Changing a nanobody against bacterial polyvinyl alcohol dehydrogenase

Target sequence: MVSHHGGYIIHDGHIYGNHNNGWACLKLDSGEVMWSEKGVGKGSLCYADGMLYTFSEKGGKVGLVTATPDRFEMNGEFSVQGSAQSWAHPVVTGGRLYLRYADNLYCYDVKAH

Starting nanobody: EVQLVESGGGVVQPGGSLRLSCAASGSIDGDIFKAWYRQAPGKQRELVALIFDSGGILSADSVKGRFTISRVNAKDTVYLQMNSLRPEDTALYYCYMFGDYDDELYGYWGQGTLVTVSS

Here is the predicted structure of the unmutated complex.
Amino acid sequence: MVSHHGGYIIHDGHIYGNHNNGWACLKLDSGEVMWSEKGVGKGSLCYADGMLYTFSEKGGKVGLVTATPDRFEMNGEFSVQGSAQSWAHPVVTGGRLYLRYADNLYCYDVKAH
Amino acid sequence: EVQLVESGGGVVQPGGSLRLSCAASGSIDGDIFKAWYRQAPGKQRELVALIFDSGGILSADSVKGRFTISRVNAKDTVYLQMNSLRPEDTALYYCYMFGDYDDELYGYWGQGTLVTVSS
């Protein structure tokens, strides 16, 4: 079960989200930090099919992080095209990544990975 | 060094209400979430409710519709409004504030405030 709460997600008893220096996973029922890593840098995040799609607030980078409390495991990194820094909340559904920038909606197919 | 002080616990009859408060002893900037946990005698500590710095709220199923977590505009205070209290809500209630303080991830725990629900 996954739920989103203002830039954090809850999955399988753990909280995933960003902090000033990157990304972290905490055990929900105890508050214990399971891992904390810089990754692509802080920003926004969404979840799909066991993967966290972490979006840097600077530079348009996306890091693919396994949704597990065991360790920080980045499976890939790519850049999305864009010169401005007005990225809206990304959404992943049906195997597609949706990004909103200004008045445009961009859609990327992420099932091929 | 930050210390959390809870207040508002006490003895109340079933169906009654209490409001718990928690204040930090200093400025806490960089919090990610604030929460209330509870521990009943002989049981493990459990999450009651959590509020993110963005305003997102999570509550345990056992308290949904009865307990409300909130905060004031100041970042150092969190509340738990407890309505329709039941004997099974009897527990020591702990305040917890988690954040990125001085570039370190850290959680602060209060000492707890006792809530007893009995006729």

The site combines target strand residues, including I10, I15 and L26, with loop residues such as H5, Y8, H19, N20 and L28 to V33. At the start, nanobody F33, F52 and F98 cover its hydrophobic side chains, Y37 and Y96 hydrogen-bond to its backbone, and D100 meets target H19 and N20.

All structures and binding outcomes here are computed, and none has been measured. Each design changes the best nanobody so far, called the template, and is compared with it. Changes are always in the nanobody, numbered sequentially rather than by an antibody scheme.

1. If we change G to N at position 30 and D to G at position 102, do we lose affinity? Result: No, predicted affinity rises greatly. Neither original residue has a lasting contact. Now N30 in CDR1 rests against target N20, and G102 in CDR3 grazes it. A polar neighbor and one less charge may suit this loop, though the two effects cannot be separated. Both changes enter the template.

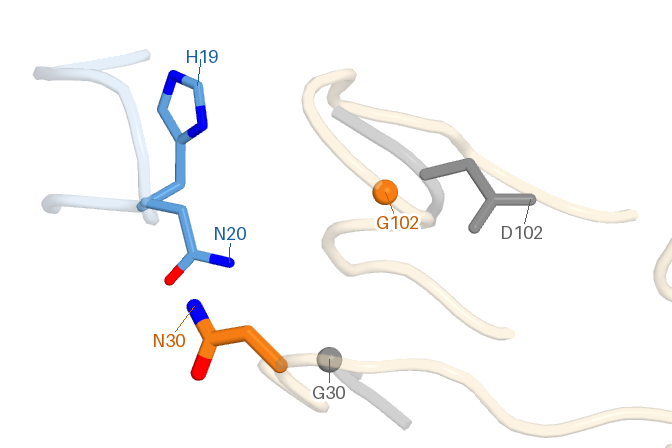
Positions 30 and 102 changing to N and G near target H19 and N20, with old side chains gray, new ones orange and target residues blue. In every panel, a dashed line is a polar contact in that particular model; some don't hold up in repeat predictions, and the text doesn't count them.

2. With F to Y at position 52 and Y to D at position 96, is binding tighter or looser? Result: Looser, by prediction. The pose shifts. CDR2's F52 covers target H5, Y8, I10 and I15, whereas Y52 keeps only I10. D96, probably too short, loses the tyrosine's hydrogen bond to the target G31 backbone. The template stays.

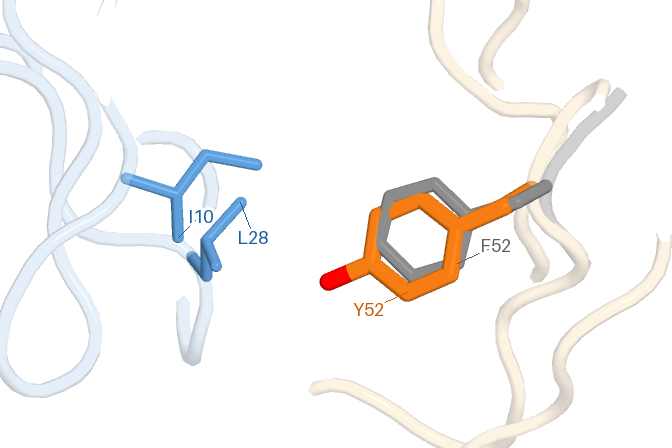
F to Y at position 52 near target I10 and L28, with the old nanobody overlaid on the new pose.

3. Is a design with F to I at position 33, D to S at position 100 and L to V at position 105 predicted to bind more strongly? Result: No, it appears comparable. I33 keeps target I15 but loses L26. S100 gives up target H19 while hydrogen-bonding to N20, and V105 still meets H19. Smaller side chains seem tolerated here, but none is carried forward.

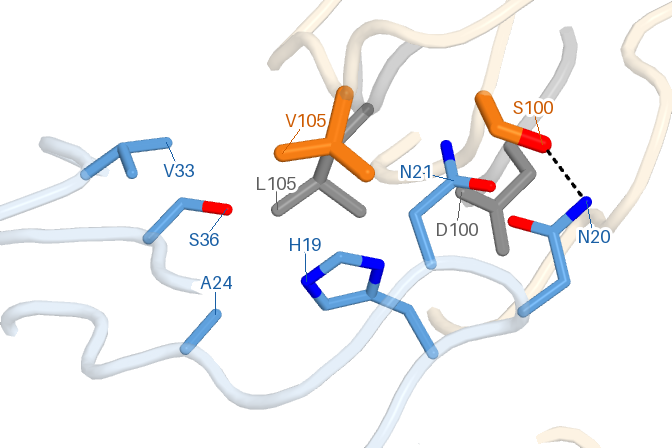
D to S at position 100 and L to V at position 105, near target H19, N20 and V33.

4. If we change I to H at position 32, L to Y at position 58 and L to V at position 105, do we lose affinity? Result: No, the model predicts a gain. H32 keeps isoleucine's contact with target Y8, adds a hydrogen bond to it and reaches H19, so a polar ring may suit this spot. Y58 covers target I10 and L28 as leucine does, and V105 adds V33 to its H19 contact. All three join the template.

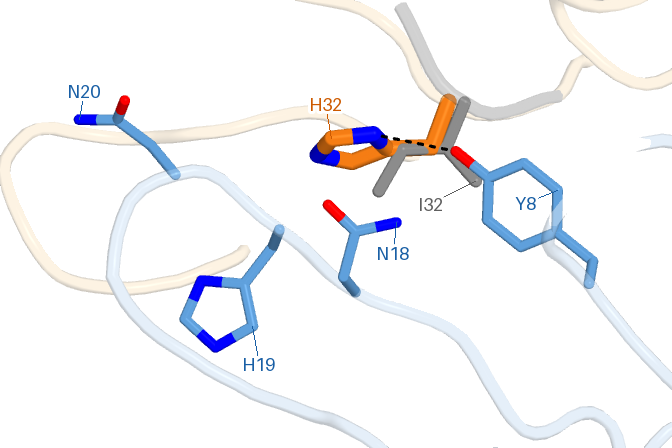
I to H at position 32, near target Y8, H19 and N20.

5. With D to H at position 53 and G to R at position 56, is binding tighter or looser? Result: Neither; predicted affinity matches the template, which stays. In CDR2, H53 loses a faint contact with target Y8. R56 hydrogen-bonds to the Y8 backbone, but nanobody S54 loses its bond to the target H5 backbone, perhaps an even trade.

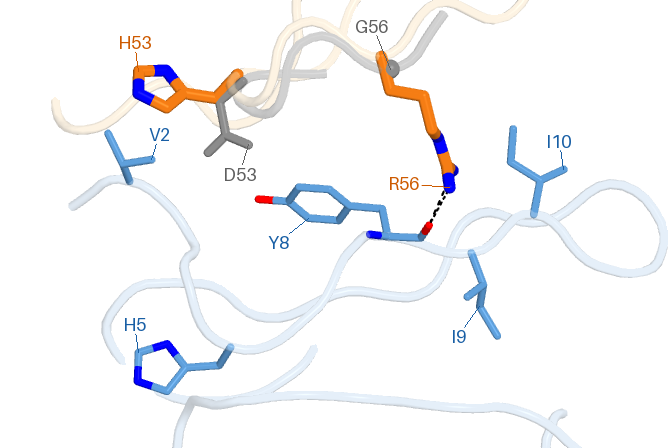
G to R at position 56 and D to H at position 53, near target H5 and Y8.

6. Is a design with F to L at position 52, I to H at position 57 and V to E at position 105 predicted to bind more strongly? Result: No, it appears far weaker and is dropped. No reliable pose emerges, so explanations are tentative. I57 only grazes target H5, but leucine may underfill the broad F52 site, and glutamate may sit poorly beside target V33.

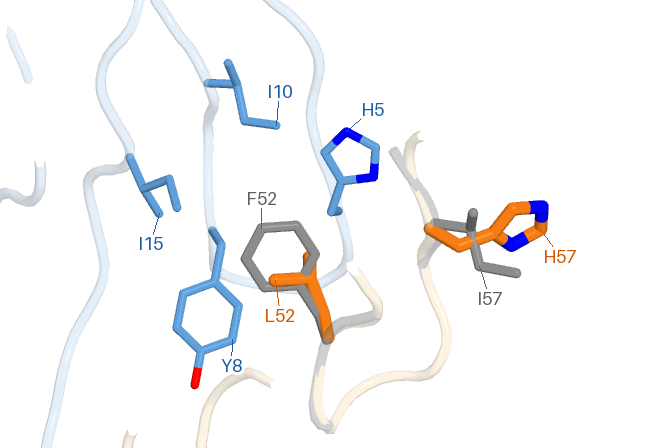
F to L at position 52 and I to H at position 57, overlaid on the template's pose near target H5, Y8, I10 and I15.

7. If we change F to N at position 98 and D to Y at position 100, do we lose affinity? Result: Yes, predicted affinity falls sharply. In CDR3, F98 covers target L26 and V33, while the small, polar N98 scarcely reaches L26. Y100 lies against target H19 and N20 but lacks the hydrogen bond to the N20 backbone. Either loss could matter. The template stays.

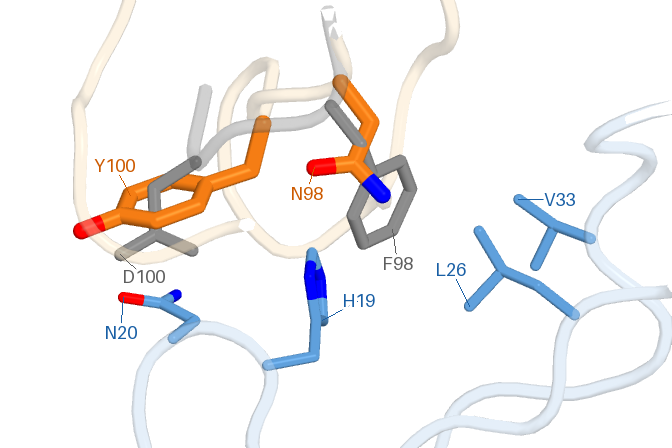
D to Y at position 100 and F to N at position 98, near target H19, N20, L26 and V33.

8. With H to M at position 32, S to H at position 54 and D to Y at position 100, is binding tighter or looser? Result: Far looser in the prediction, with no dependable pose. All three original residues hydrogen-bond to the target, at Y8, H5 and N20 respectively. Y100 recurs from design 7, suggesting that bulk fits poorly there, though it is never tested alone. Nothing is kept.

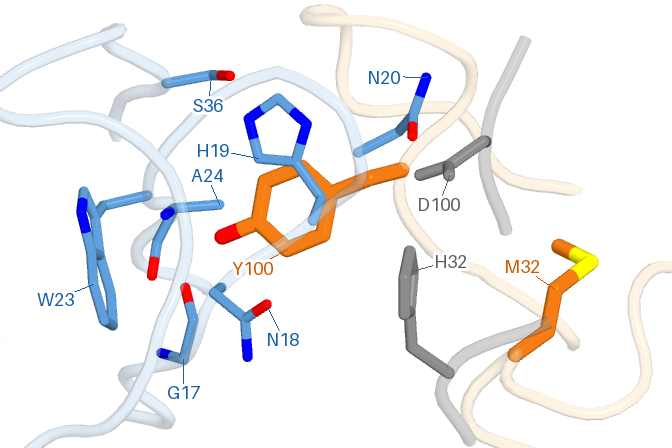
D to Y at position 100 and H to M at position 32, overlaid on the template's pose near target H19 and N20.

9. Is a design with L to P at position 50, F to Y at position 52 and Y to G at position 58 predicted to bind more strongly? Result: No, it appears much weaker. Here Y52 keeps all four of phenylalanine's partners. G58, however, uncovers target I10 and L28, and P50 loses light contacts with I15 and L28. Lost hydrophobic cover and a proline-distorted strand are plausible causes. The template stays.

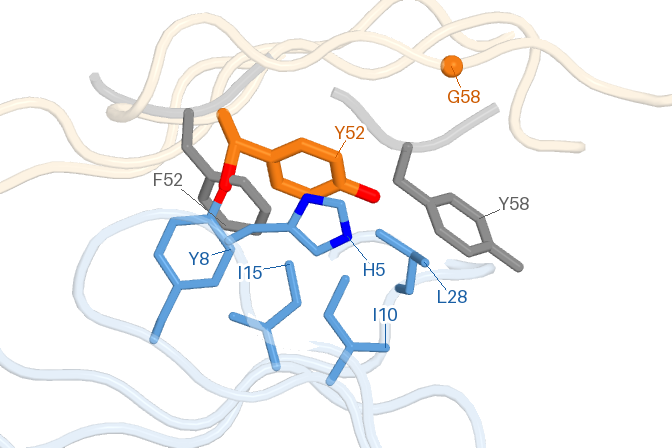
F to Y at position 52 and Y to G at position 58, near target I10, I15 and L28.

10. If we change H to Y at position 32, F to T at position 52 and Y to M at position 58, do we lose affinity? Result: Yes, the predicted loss is large, and the design is dropped. Its pose is too uncertain to read. It removes both CDR2 rings that cover target I10, and threonine is probably too small to replace F52.

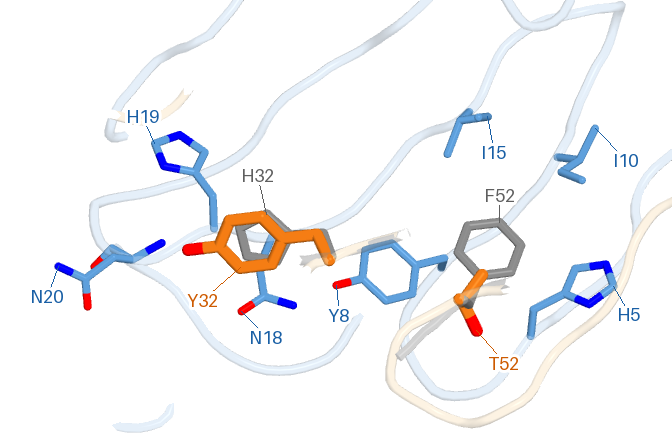
H to Y at position 32 and F to T at position 52, overlaid on the template's pose near target Y8, I10, I15 and H19.

11. With D to W at position 53 and D to A at position 100, is binding tighter or looser? Result: It is expected to be looser. W53 finds no lasting partner in place of aspartate's brush with target Y8. A100 has no polar side chain and loses the bond to the target N20 backbone, while nanobody D103 leaves target N21. A weaker hold on this loop may contribute. The template stays.

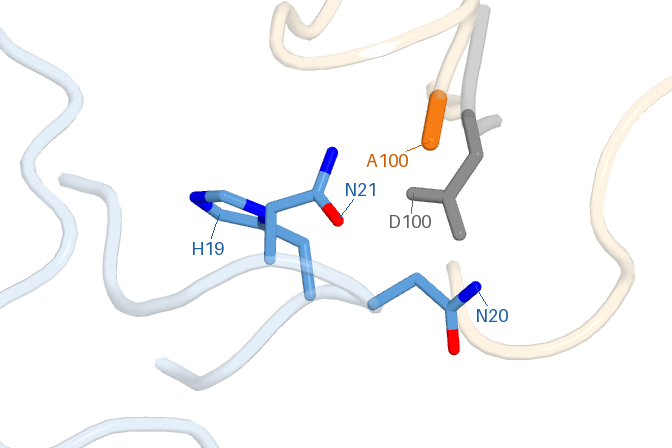
D to A at position 100, near target H19, N20 and N21.

12. Is a design with F to I at position 33 and G to F at position 56 predicted to bind more strongly? Result: No, it appears comparable and is not kept. I33 again holds target I15 without L26. F56 settles against target H5, which glycine only skims, but nanobody H32 and S54 lose their hydrogen bonds. Gains and losses may cancel.

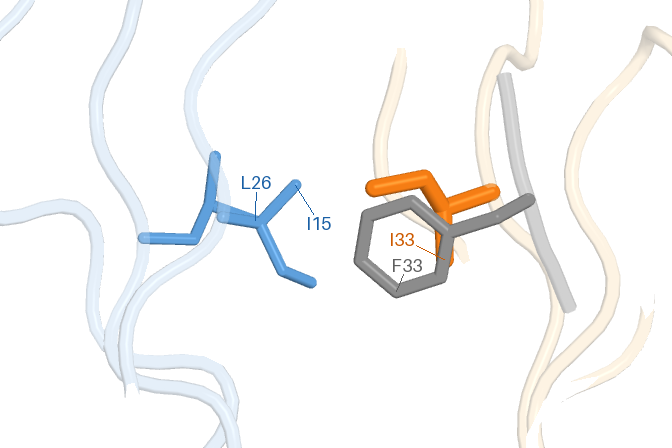
F to I at position 33, near target I15 and L26.

13. If we change F to I at position 33, S to N at position 54 and D to S at position 100, do we lose affinity? Result: No, predicted affinity holds. N54, still polar, keeps the bond to the target H5 backbone and adds contact with Y8. I33 loses target L26 and S100 only brushes N20, but nanobody D103 gains a hydrogen bond to target N21. The template stays.

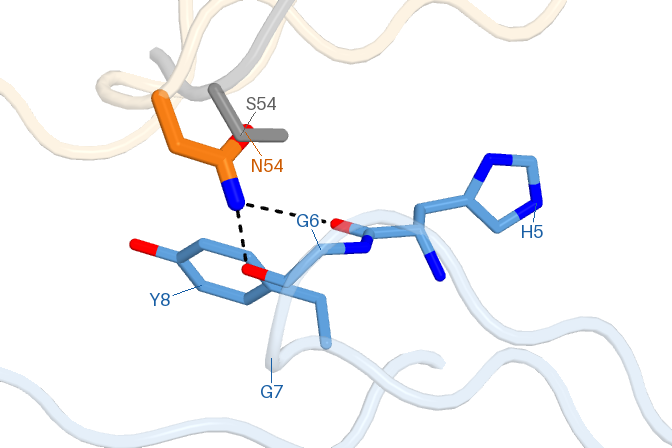
S to N at position 54, near target H5, G6 and Y8.

14. With L to I at position 50, Y to W at position 58 and Y to E at position 96, is binding tighter or looser? Result: Much looser, as modelled, and the design is dropped. Without a trustworthy pose, the cause is unclear. Tryptophan may crowd target I10 and L28, and, as in design 2, an acid replaces the tyrosine that bonds to target G31.

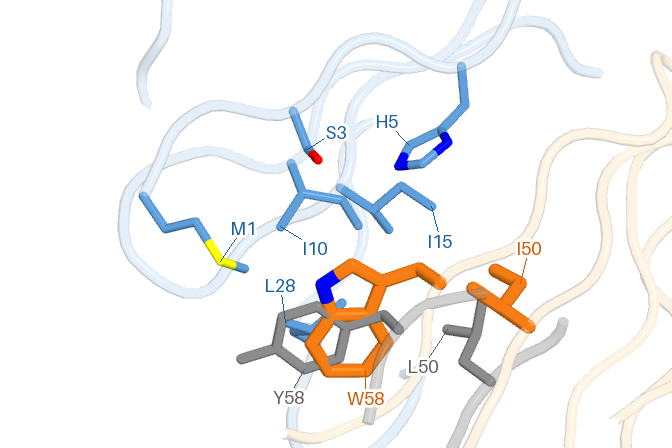
Y to W at position 58 and L to I at position 50, near target I10, I15 and L28.

15. Is a design with H to K at position 32, D to S at position 100 and G to V at position 107 predicted to bind more strongly? Result: No, it appears similar. K32 still meets target H19 and bonds to Y8 through its own backbone. S100 preserves the bond to the target N20 backbone, so that bond needs no charge. V107 in CDR3 adds light contact with target G31 and V33. The template stays.

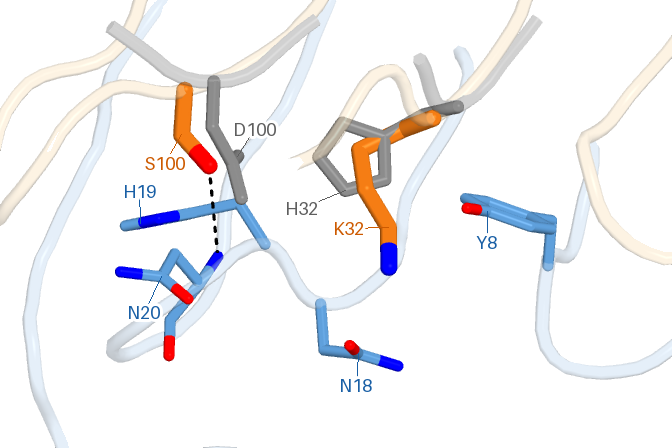
H to K at position 32 and D to S at position 100, near target Y8, H19 and N20.

16. If we change F to Y at position 33, D to W at position 53 and Y to E at position 58, do we lose affinity? Result: Yes, predicted affinity falls. Y33 keeps target I15 and L26, and W53 again has no partner. E58 loses target L28 and brings a charge beside I10, probably a poor match for this hydrophobic surface. Nothing is kept.

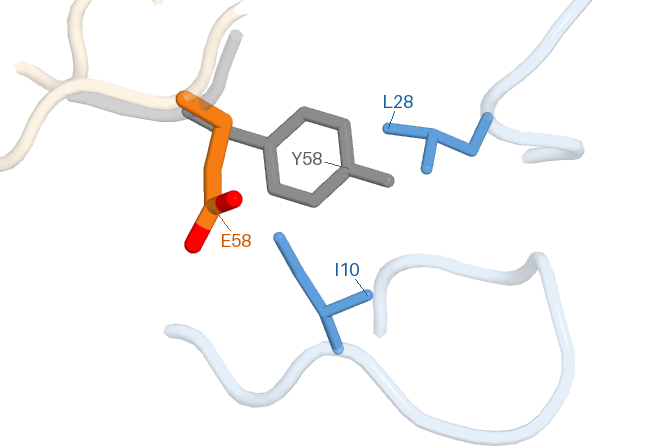
Y to E at position 58, near target I10 and L28.

17. With D to V at position 31, D to S at position 100 and G to V at position 107, is binding tighter or looser? Result: Tighter, by prediction. S100 keeps the target N20 backbone bond and adds H19, while V107 skims target G31 and V33. Nanobody G102 and D103 gain hydrogen bonds to target N20 and N21. Design 15 shares two of these changes without improving, so gaining V31 or keeping H32 may matter. Neither D31 nor V31 has a lasting target contact to explain this. All three changes enter the template.

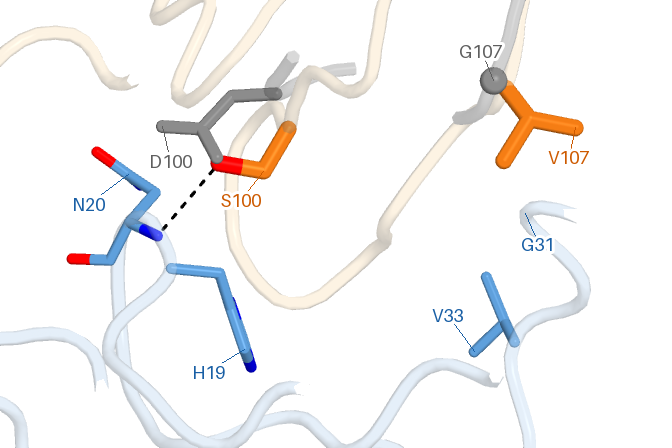
D to S at position 100 and G to V at position 107, near target H19, N20, G31 and V33.

18. Is a design with H to Y at position 32, F to I at position 33 and G to D at position 102 predicted to bind more strongly? Result: No, it appears comparable. Y32 keeps target H19 and adds hydrogen bonds to N20, and I33 holds both I15 and L26. D102 loses glycine's backbone bonds to target N20 and N21, perhaps offsetting that gain. The template stays.

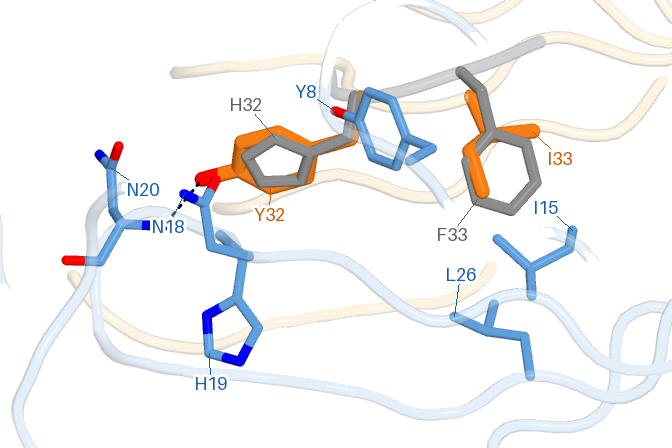
H to Y at position 32 and F to I at position 33, near target I15, H19, N20 and L26.

Design 17 is the best overall, with a confidently modelled interface and far stronger predicted binding than the start. It combines the changes from designs 1, 4 and 17.

Final nanobody: EVQLVESGGGVVQPGGSLRLSCAASGSIDNVHFKAWYRQAPGKQRELVALIFDSGGIYSADSVKGRFTISRVNAKDTVYLQMNSLRPEDTALYYCYMFGSYGDEVYVYWGQGTLVTVSS

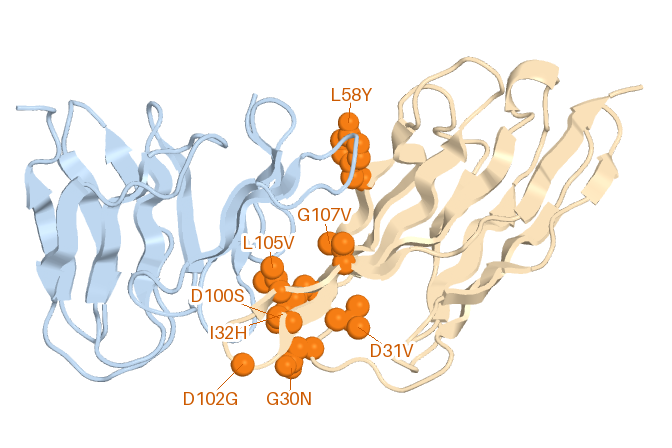
The final complex, with the target pale blue, the nanobody pale orange and side chains that differ from the start as orange spheres.

The predictions favor hydrophobic cover over the target's strands: nanobody F52 across H5, Y8, I10 and I15, Y58 over I10 and L28, and F98 over L26 and V33. Position 33 accepts F or I beside target I15. Nanobody Y37 and Y96 anchor the target backbone at L28 and G31, and a small polar residue at position 54 bonds to that of H5.

At the target's H19 to N21 loop, they favor hydrogen-bonding partners, supplied by nanobody N30, S100, the G102 backbone and D103, with H32 and V105 against target H19.

Most changes come in groups, so the cautions are inferences. The predictions favor avoiding smaller residues at nanobody positions 52 and 98, glycine at 58, acids at 58, 96 and 105, tryptophan at 53 and tyrosine at 100.